# Changing a nanobody against ribonuclease P protein, step by step

The target is the ribonuclease P protein component from Candidatus Wolfebacteria.

Target sequence: MLQKFFRLPIQEWMKDKKSKTIAIKGNFFIVRKRENGKNFSRFGVLASAKVFRGAVKRNRIKRKIFEAIRVSGLCQIPGKDILISVLPVAAGLPEEKIMESLPIILEKI

Starting nanobody: DVQLQASGGGSVQAGGSLRLSCVASQNTPNHFYRGWYRQVPGSQRERVALIFFNGERIAGSVEGRFTISRDNAKNSIYLQMNNLKPEDSAVYYCRALEGKWYWGQGTQVTVSS

A model of the two together, with the target as the first chain:
């Protein structure tokens, strides 16, 4: 599980109207990134009920994405706040299919 | 910093096989991401095969002909290339994520008709 120190506070992200946001869209994910001025990067994950009907499924996919980020070492990259959102086109797909595309979008961070 | 060394390229006739190797300088047996890419002059590098923490992915253009594997004791990944075609000719590169992104030096694969 990714340590809380490396987790993006999503409510603070949503309140920030001034920071330049770069968006990169993949098959099943959109990644939004901003500069944060820190010696490390933080990650947040959005998985809406429109994509995952049950809370158990939403929490499971979030945990898998956070674990992938933890083992990747991407938080060692300095200066980025990253918000990863699962796109609606992923609705109804097996989690394994969605997760197969994650490394591809992570290449663009 | 991690150094990646790719080897095993060469010339082969169509229908033949080659096995590429990529050795990393540091032993990190549970690397999240390692992969093979290839580049034809004038084009961008294209993804060929990946190993990541919970799976493997092979590009559709080489599915059924190429396989990727790893040997964690040797800190290596391999690309087995079977039934090679002239369109597989390219410089092949390995890539890894270890706190940041690394590229290896390329190894040339040439497939003649």
């Amino acid at each position: 599980m990714l340590q809380k120190f490396f987790r993006l506070p999503i409510q603070e992200w949503m309140k920030d109207k001034k920071s330049k946001t770069i968006a990169i869209k993949g098959n099943f994910f959109i990644v939004r990134k901003r500069e944060n001025g820190k010696n490390f990067s933080r990650f947040g994950v959005l998985a809406s009920a429109k994509v995952f009907r049950g809370a158990v499924k939403r929490n499971r996919i979030k945990r898998k994405i956070f674990e992938a980020i933890r083992v990747s070492g991407l938080c060692q990259i300095p200066g980025k706040d990253i918000l990863i959102s699962v796109l609606p086109v992923a609705a109804g797909l097996p989690e394994e299919k969605i997760m197969e595309s994650l490394p591809i979008i992570l290449e663009k961070i | 910093d991690v150094q990646l060394q790719a080897s095993g390229g060469g010339s082969v006739q169509a229908g033949g096989s080659l096995r590429l190797s990529c050795v990393a300088s540091q032993n990190t047996p549970n690397h999240f991401y390692r992969g093979w890419y290839r580049q034809v002059p004038g084009s961008q590098r294209e993804r060929v095969a990946l190993i990541f923490f919970n799976g493997e992915r092979i590009a559709g253009s080489v599915e059924g002909r190429f396989t990727i594997s790893r040997d964690n004791a040797k800190n290596s990944i391999y690309l087995q290339m079977n039934n090679l075609k002239p369109e597989d000719s390219a410089v092949y590169y390995c890539r890894a994520l270890e706190g940041k992104w690394y590229w290896g030096q390329g190894t040339q694969v040439t497939v003649s008709s």

All structures and outcomes here are computed predictions, and none has been tested experimentally.

## Step 1: Leu97Ile/Gly99Glu

Both changes are in CDR3 of the starting nanobody, the first reference. Leu97 rests against target Ser72 and Leu74, while Gly99 grazes target Ser72, Gly73, Gln76 and Ile77.

The variant is a poorer predicted binder and is dropped. It has no reliable placement on the target, so there are no new contacts to read. Glutamate may crowd a spot where glycine fits, but this step cannot separate the two changes.

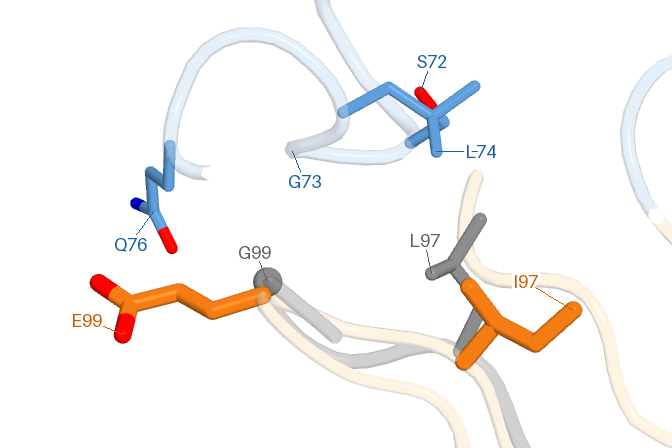
Leu97Ile/Gly99Glu laid onto the reference pose near target Ser72, Gly73, Leu74 and Gln76, with old side chains gray, new ones orange and target residues blue. Dashes in these pictures mark polar contacts in a single prediction; a bond that most other predictions lack is treated as absent in the text.

## Step 2: Tyr33Lys

Tyr33 in CDR1 lies against target Pro103 and Glu107 and hydrogen bonds to the latter.

Lysine is predicted to weaken binding, so the reference stands. A positive charge near a glutamate looks attractive, yet no dependable pose emerges. A thin, flexible chain probably cannot replace the ring's packing surface.

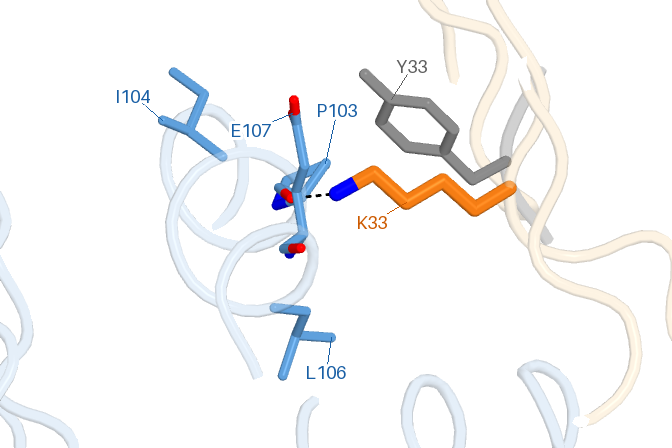
Tyr33Lys beside target Pro103, Ile104, Leu106 and Glu107.

## Step 3: Tyr33Pro/Leu97Gln

This pair replaces the CDR1 ring on target Pro103 and Glu107, along with the CDR3 leucine on target Ser72 and Leu74.

Together the changes are predicted to destabilize the complex, and neither is kept. The binding geometry becomes uncertain. Proline removes the ring and restricts the backbone, while glutamine brings a polar amide to a partly hydrophobic contact; either could be responsible.

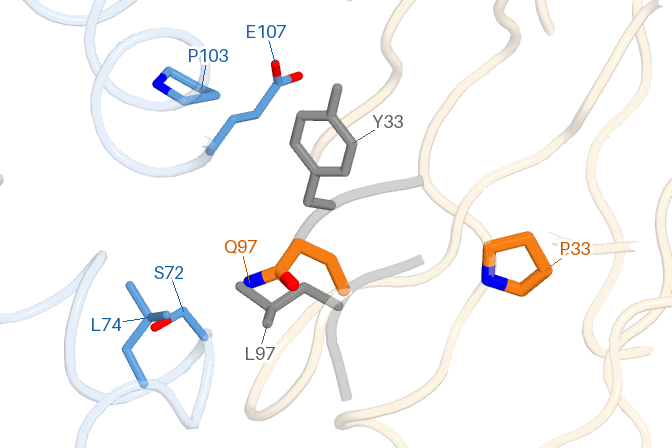
Tyr33Pro/Leu97Gln overlaid on the reference pose, with target Ser72, Leu74, Pro103 and Glu107.

## Step 4: Leu97Ile

Here the only residue changed is binder Leu97, which contacts target Ser72 and Leu74.

The result is a poorer predicted binder with no trustworthy pose, and leucine stays. Isoleucine is similarly hydrophobic but branches closer to the backbone, which suggests that shape matters here. This change could account for step 1 without any contribution from Gly99Glu.

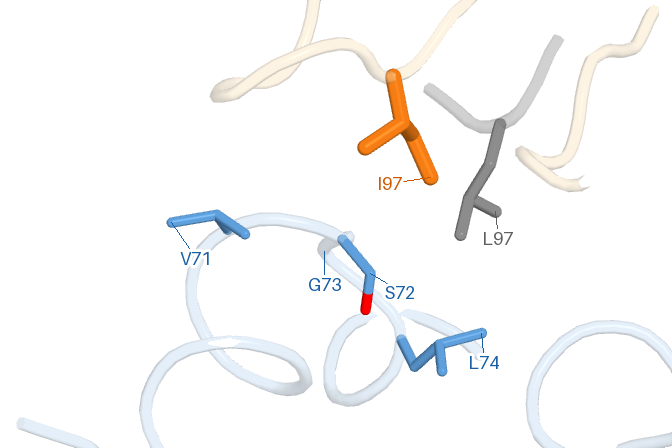
Leu97Ile next to target Val71, Ser72, Gly73 and Leu74.

## Step 5: Arg57Met

Arg57 in CDR2 leans on target Ile104.

Predicted binding is essentially unchanged, and the reference keeps arginine. Methionine only brushes Ile104. Elsewhere, binder Tyr33 gains a hydrogen bond to the backbone of target Pro103, while binder Phe32 loses its packing with target Ala68, Ser72 and Leu106. These effects may offset each other, and the charge at position 57 seems dispensable.

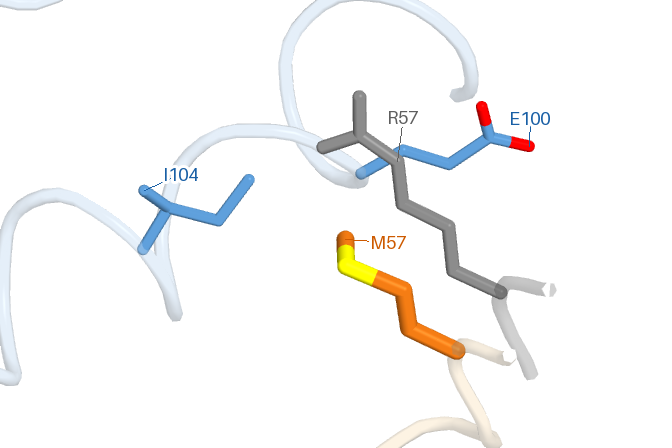
Arg57Met with target Glu100 and Ile104.

## Step 6: Asn54Met/Gly99Leu

Asn54 in CDR2 just reaches target Met99. The binder's Gly99 makes light contact with target Ser72, Gly73, Gln76 and Ile77.

The pair is predicted to weaken binding and is discarded. The nanobody cannot be placed with confidence. Both variants that replace Gly99 fare poorly, hinting that CDR3 needs glycine's small size or flexibility, but each also carries another change.

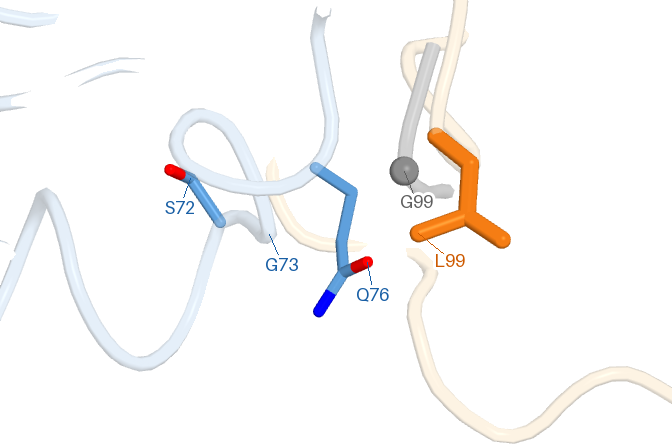
Gly99Leu near target Ser72, Gly73 and Gln76.

## Step 7: Phe52Ser/Phe53Leu

These neighboring CDR2 rings meet different helical stretches: Phe52 touches target Pro103, and Phe53 touches target Ala68.

Replacing both gives a poorer predicted binder, leaving the reference as it is. No convincing pose remains. Lost hydrophobic surface is a plausible cause, although the cost cannot be assigned to either position.

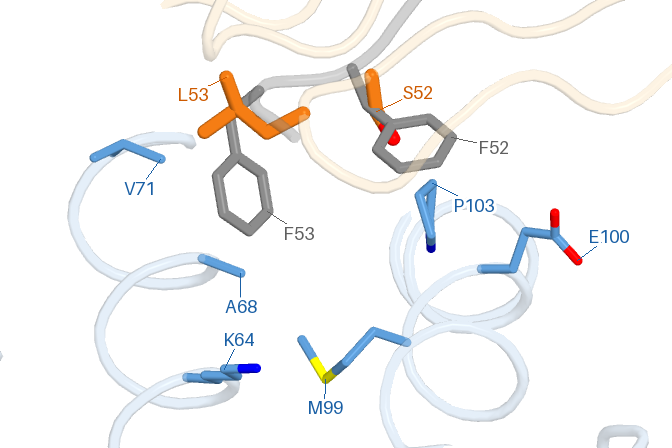
Phe52Ser/Phe53Leu among target Lys64, Ala68, Val71, Met99, Glu100 and Pro103.

## Step 8: Tyr33Phe/Asn54Phe

Binder Tyr33 sits on target Pro103 and Glu107, with a hydrogen bond to the glutamate. Binder Asn54 has only a glancing contact with target Met99.

This combination is predicted to stabilize the complex and becomes the reference. Phe33 gives up the hydrogen bond but stays on Pro103, and Phe54 packs against target Met99 and Pro103. Binder Gly99 also gains a backbone-to-backbone hydrogen bond with target Ser72. Broader nonpolar contact likely helps, though neither change is tested alone. The tyrosine hydroxyl appears unnecessary, at least in this pairing.

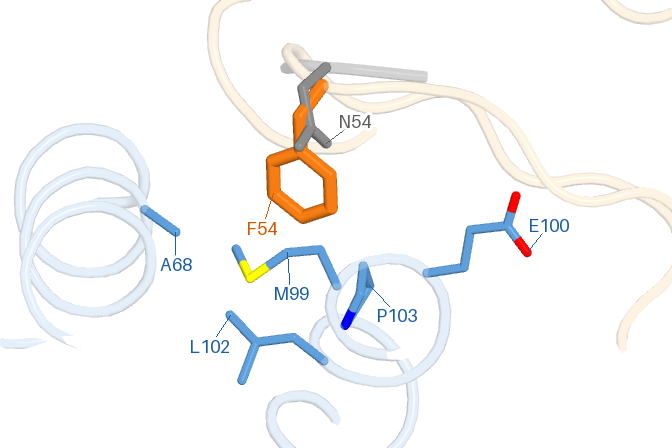
Asn54Phe with target Ala68, Met99, Glu100, Leu102 and Pro103.

## Step 9: Trp101Arg

Trp101 in CDR3 lies against target Glu107.

Arginine is predicted to weaken binding sharply, so tryptophan is retained. The variant has no reliable pose. As with Tyr33Lys, trading a ring for a positive charge near Glu107 does not pay, probably because the broad, rigid surface is worth more than a possible salt bridge.

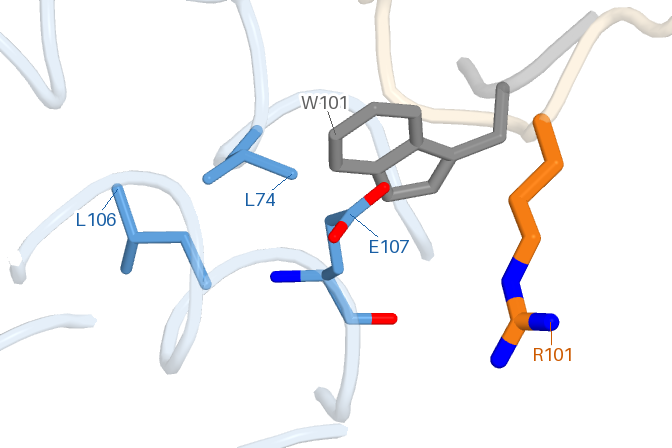
Trp101Arg laid onto the reference pose beside target Leu74, Leu106 and Glu107.

## Step 10: Leu97Tyr

The CDR3 leucine that meets target Ser72 and Leu74 now becomes an aromatic residue.

This is a much poorer predicted binder and is set aside. Its placement is uncertain, but tyrosine may simply be too bulky. Together with the isoleucine result, this suggests a site that fits leucine closely.

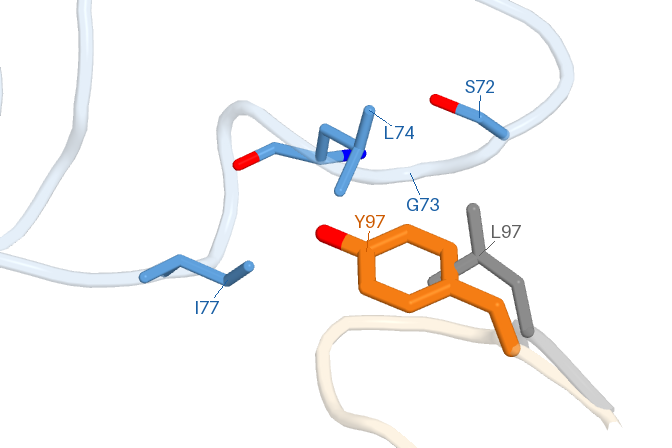
Leu97Tyr superimposed on the reference pose, with target Ser72, Gly73, Leu74 and Ile77.

## Step 11: Phe52Leu/Gly55Tyr

Both positions are in CDR2. In the current reference, Phe52 contacts target Glu100 and Pro103, while Gly55 has no consistent partner.

The changes are predicted to strengthen binding greatly, and both are carried forward. The nanobody shifts on the target. Leu52 now meets target Ala68, Ser72, Leu102 and Pro103, and Tyr55 covers target Ala68, Met99 and Pro103. Binder Phe33 gains packing with target Leu106, as does binder Leu50 with target Pro103.

There are apparent costs: binder Phe32 leaves target Ala68, Ser72 and Leu106, and binder Arg47 approaches the like-charged target Lys108. A reasonable reading is that the smaller leucine settles between the two helices while tyrosine bridges them, outweighing those costs. The credit belongs to the pair.

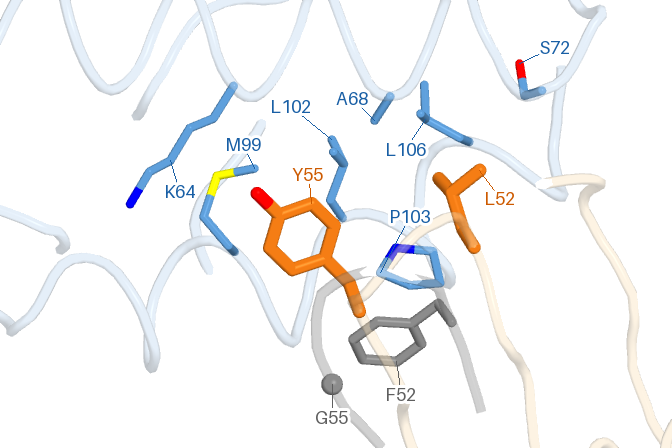
Phe52Leu/Gly55Tyr among target Lys64, Ala68, Ser72, Met99, Leu102, Pro103 and Leu106.

## Step 12: Arg34Ala

Arg34 in CDR1 makes no lasting contact with the target.

Alanine gives a better predicted binder, which takes over as the reference. It makes no lasting contact either. Binder Arg47 is no longer close to target Lys108, and binder Leu52 loses its packing with target Ser72. Reduced charge repulsion may contribute, but the contacts offer no direct explanation.

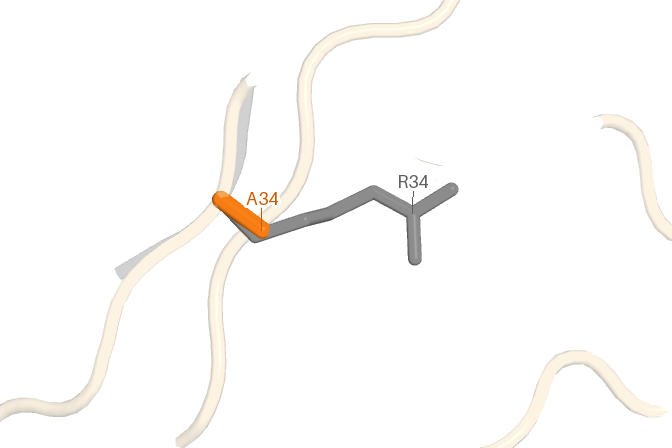
Arg34Ala, with no target residue near enough to draw.

## Step 13: Trp101Tyr

Binder Trp101, resting on target Glu107, is exchanged for a smaller aromatic residue.

The change is predicted to destabilize the complex and is not adopted. Tyrosine only skims target Leu74, Ile77, Leu106, Glu107 and Ile109. Since arginine also falls short here, the large indole surface is probably what counts.

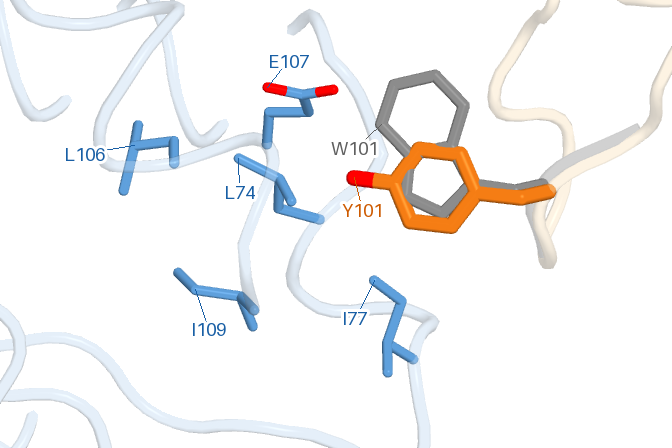
Trp101Tyr near target Leu74, Ile77, Leu106, Glu107 and Ile109.

## Step 14: Leu52Tyr

Leu52 in CDR2 nestles against target Ala68, Leu102 and Pro103.

With tyrosine, predicted binding is far weaker, so leucine remains. Tyr52 still touches Leu102 and Pro103 and adds a hydrogen bond to the backbone of target Met99, but loses Ala68. Binder Leu97 gains packing with target Ser72. However, binder Tyr55 comes off target Pro103, and binder Arg95 loses its salt bridge to target Glu107. The larger ring seems to disturb the surrounding fit more than a new hydrogen bond can repay.

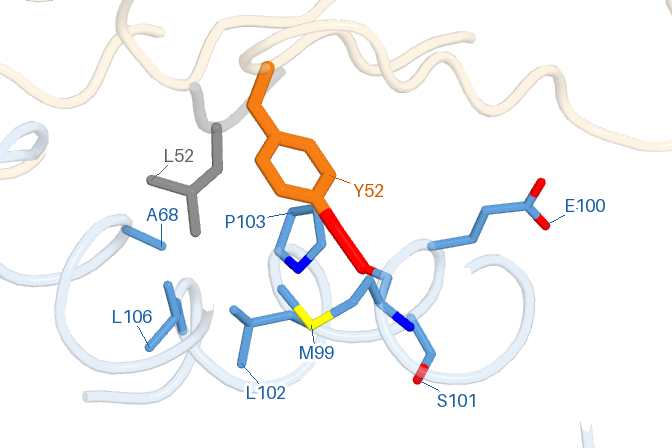
Leu52Tyr with target Ala68, Met99, Leu102, Pro103 and their neighbors.

## Step 15: Phe33Ile/Arg95Asn

Phe33 in CDR1 now contacts target Ser72, Leu74, Pro103, Leu106 and Glu107. Arg95 in CDR3 forms a salt bridge with that same glutamate.

The pair is predicted to destabilize the complex severely and is rejected. No dependable pose is found. Removing a central ring and a charge pair at once likely costs both packing and electrostatic attraction.

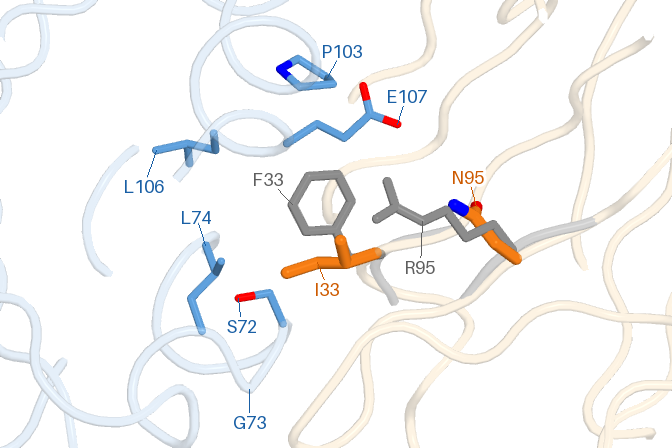
Phe33Ile/Arg95Asn laid onto the reference pose, with target Ser72, Gly73, Leu74, Pro103, Leu106 and Glu107.

## Step 16: Arg95Val

This time binder Arg95, the salt-bridge partner of target Glu107, changes alone.

Valine makes a poorer predicted binder, and the reference holds. The short, neutral side chain has no steady contact with the target, which supports a useful role for the salt bridge. The larger loss in step 15 hints that binder Phe33 matters too, although asparagine and valine need not behave alike.

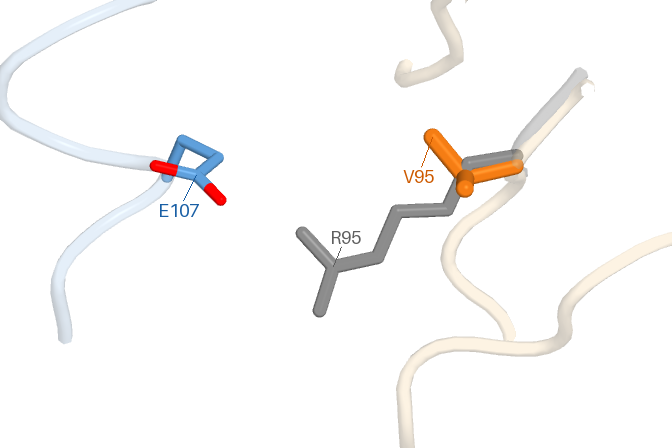
Arg95Val beside target Glu107.

## Step 17: His31Ile

His31 in CDR1 has no persistent contact with the target.

Isoleucine is predicted to strengthen binding and is kept. It also lacks a persistent partner, so the contacts do not explain the gain. An effect on the shape of CDR1 is possible, but speculative.

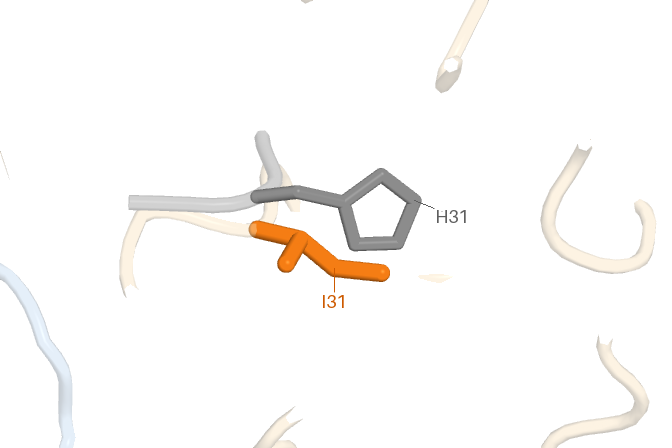
His31Ile, with no target residue close enough to show.

## The resulting design

The best design is the reference after step 17, carrying His31Ile/Tyr33Phe/Arg34Ala/Phe52Leu/Asn54Phe/Gly55Tyr. It is a far better predicted binder than the starting nanobody, and its interface is modelled with confidence.

Final sequence: DVQLQASGGGSVQAGGSLRLSCVASQNTPNIFFAGWYRQVPGSQRERVALILFFYERIAGSVEGRFTISRDNAKNSIYLQMNNLKPEDSAVYYCRALEGKWYWGQGTQVTVSS

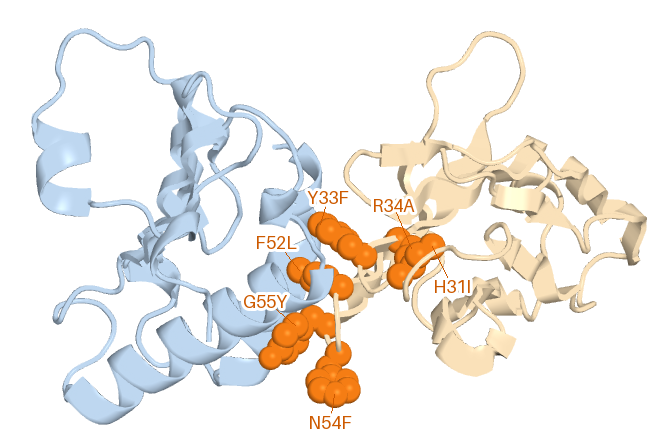
The whole final complex, with the target pale blue, the binder pale orange and side chains that differ from the start as orange spheres.

## What this target wants from a binder

The predictions favor hydrophobic coverage of two target helices, one bearing Ala68, Val71 and Leu74, the other Met99, Leu102, Pro103, Ile104 and Leu106. On the binder, that means a ring at 33 and the combination of leucine at 52 with tyrosine at 55, flanked by Phe32, Leu50 and Phe53. Phe54 arrives in a favorable pair but is not among the main final contacts.

Target Glu107 is the polar anchor. It takes salt bridges from binder Arg47 and Arg95, a hydrogen bond from binder Tyr37, and packing from binder Trp101. The framework residues Tyr37 and Arg47 are never varied, so their value is inferred from contacts alone. In CDR3, the predictions prefer arginine at 95, leucine at 97 and tryptophan at 101, with weaker evidence for glycine at 99. Binder position 57 accepts arginine or methionine, and Ile31 and Ala34 are favored without steady target contacts.

The predictions argue against swapping the rings at 33 or 101 for positive charges, shrinking Trp101, putting tyrosine at 52 or 97, or treating isoleucine as interchangeable with Leu97.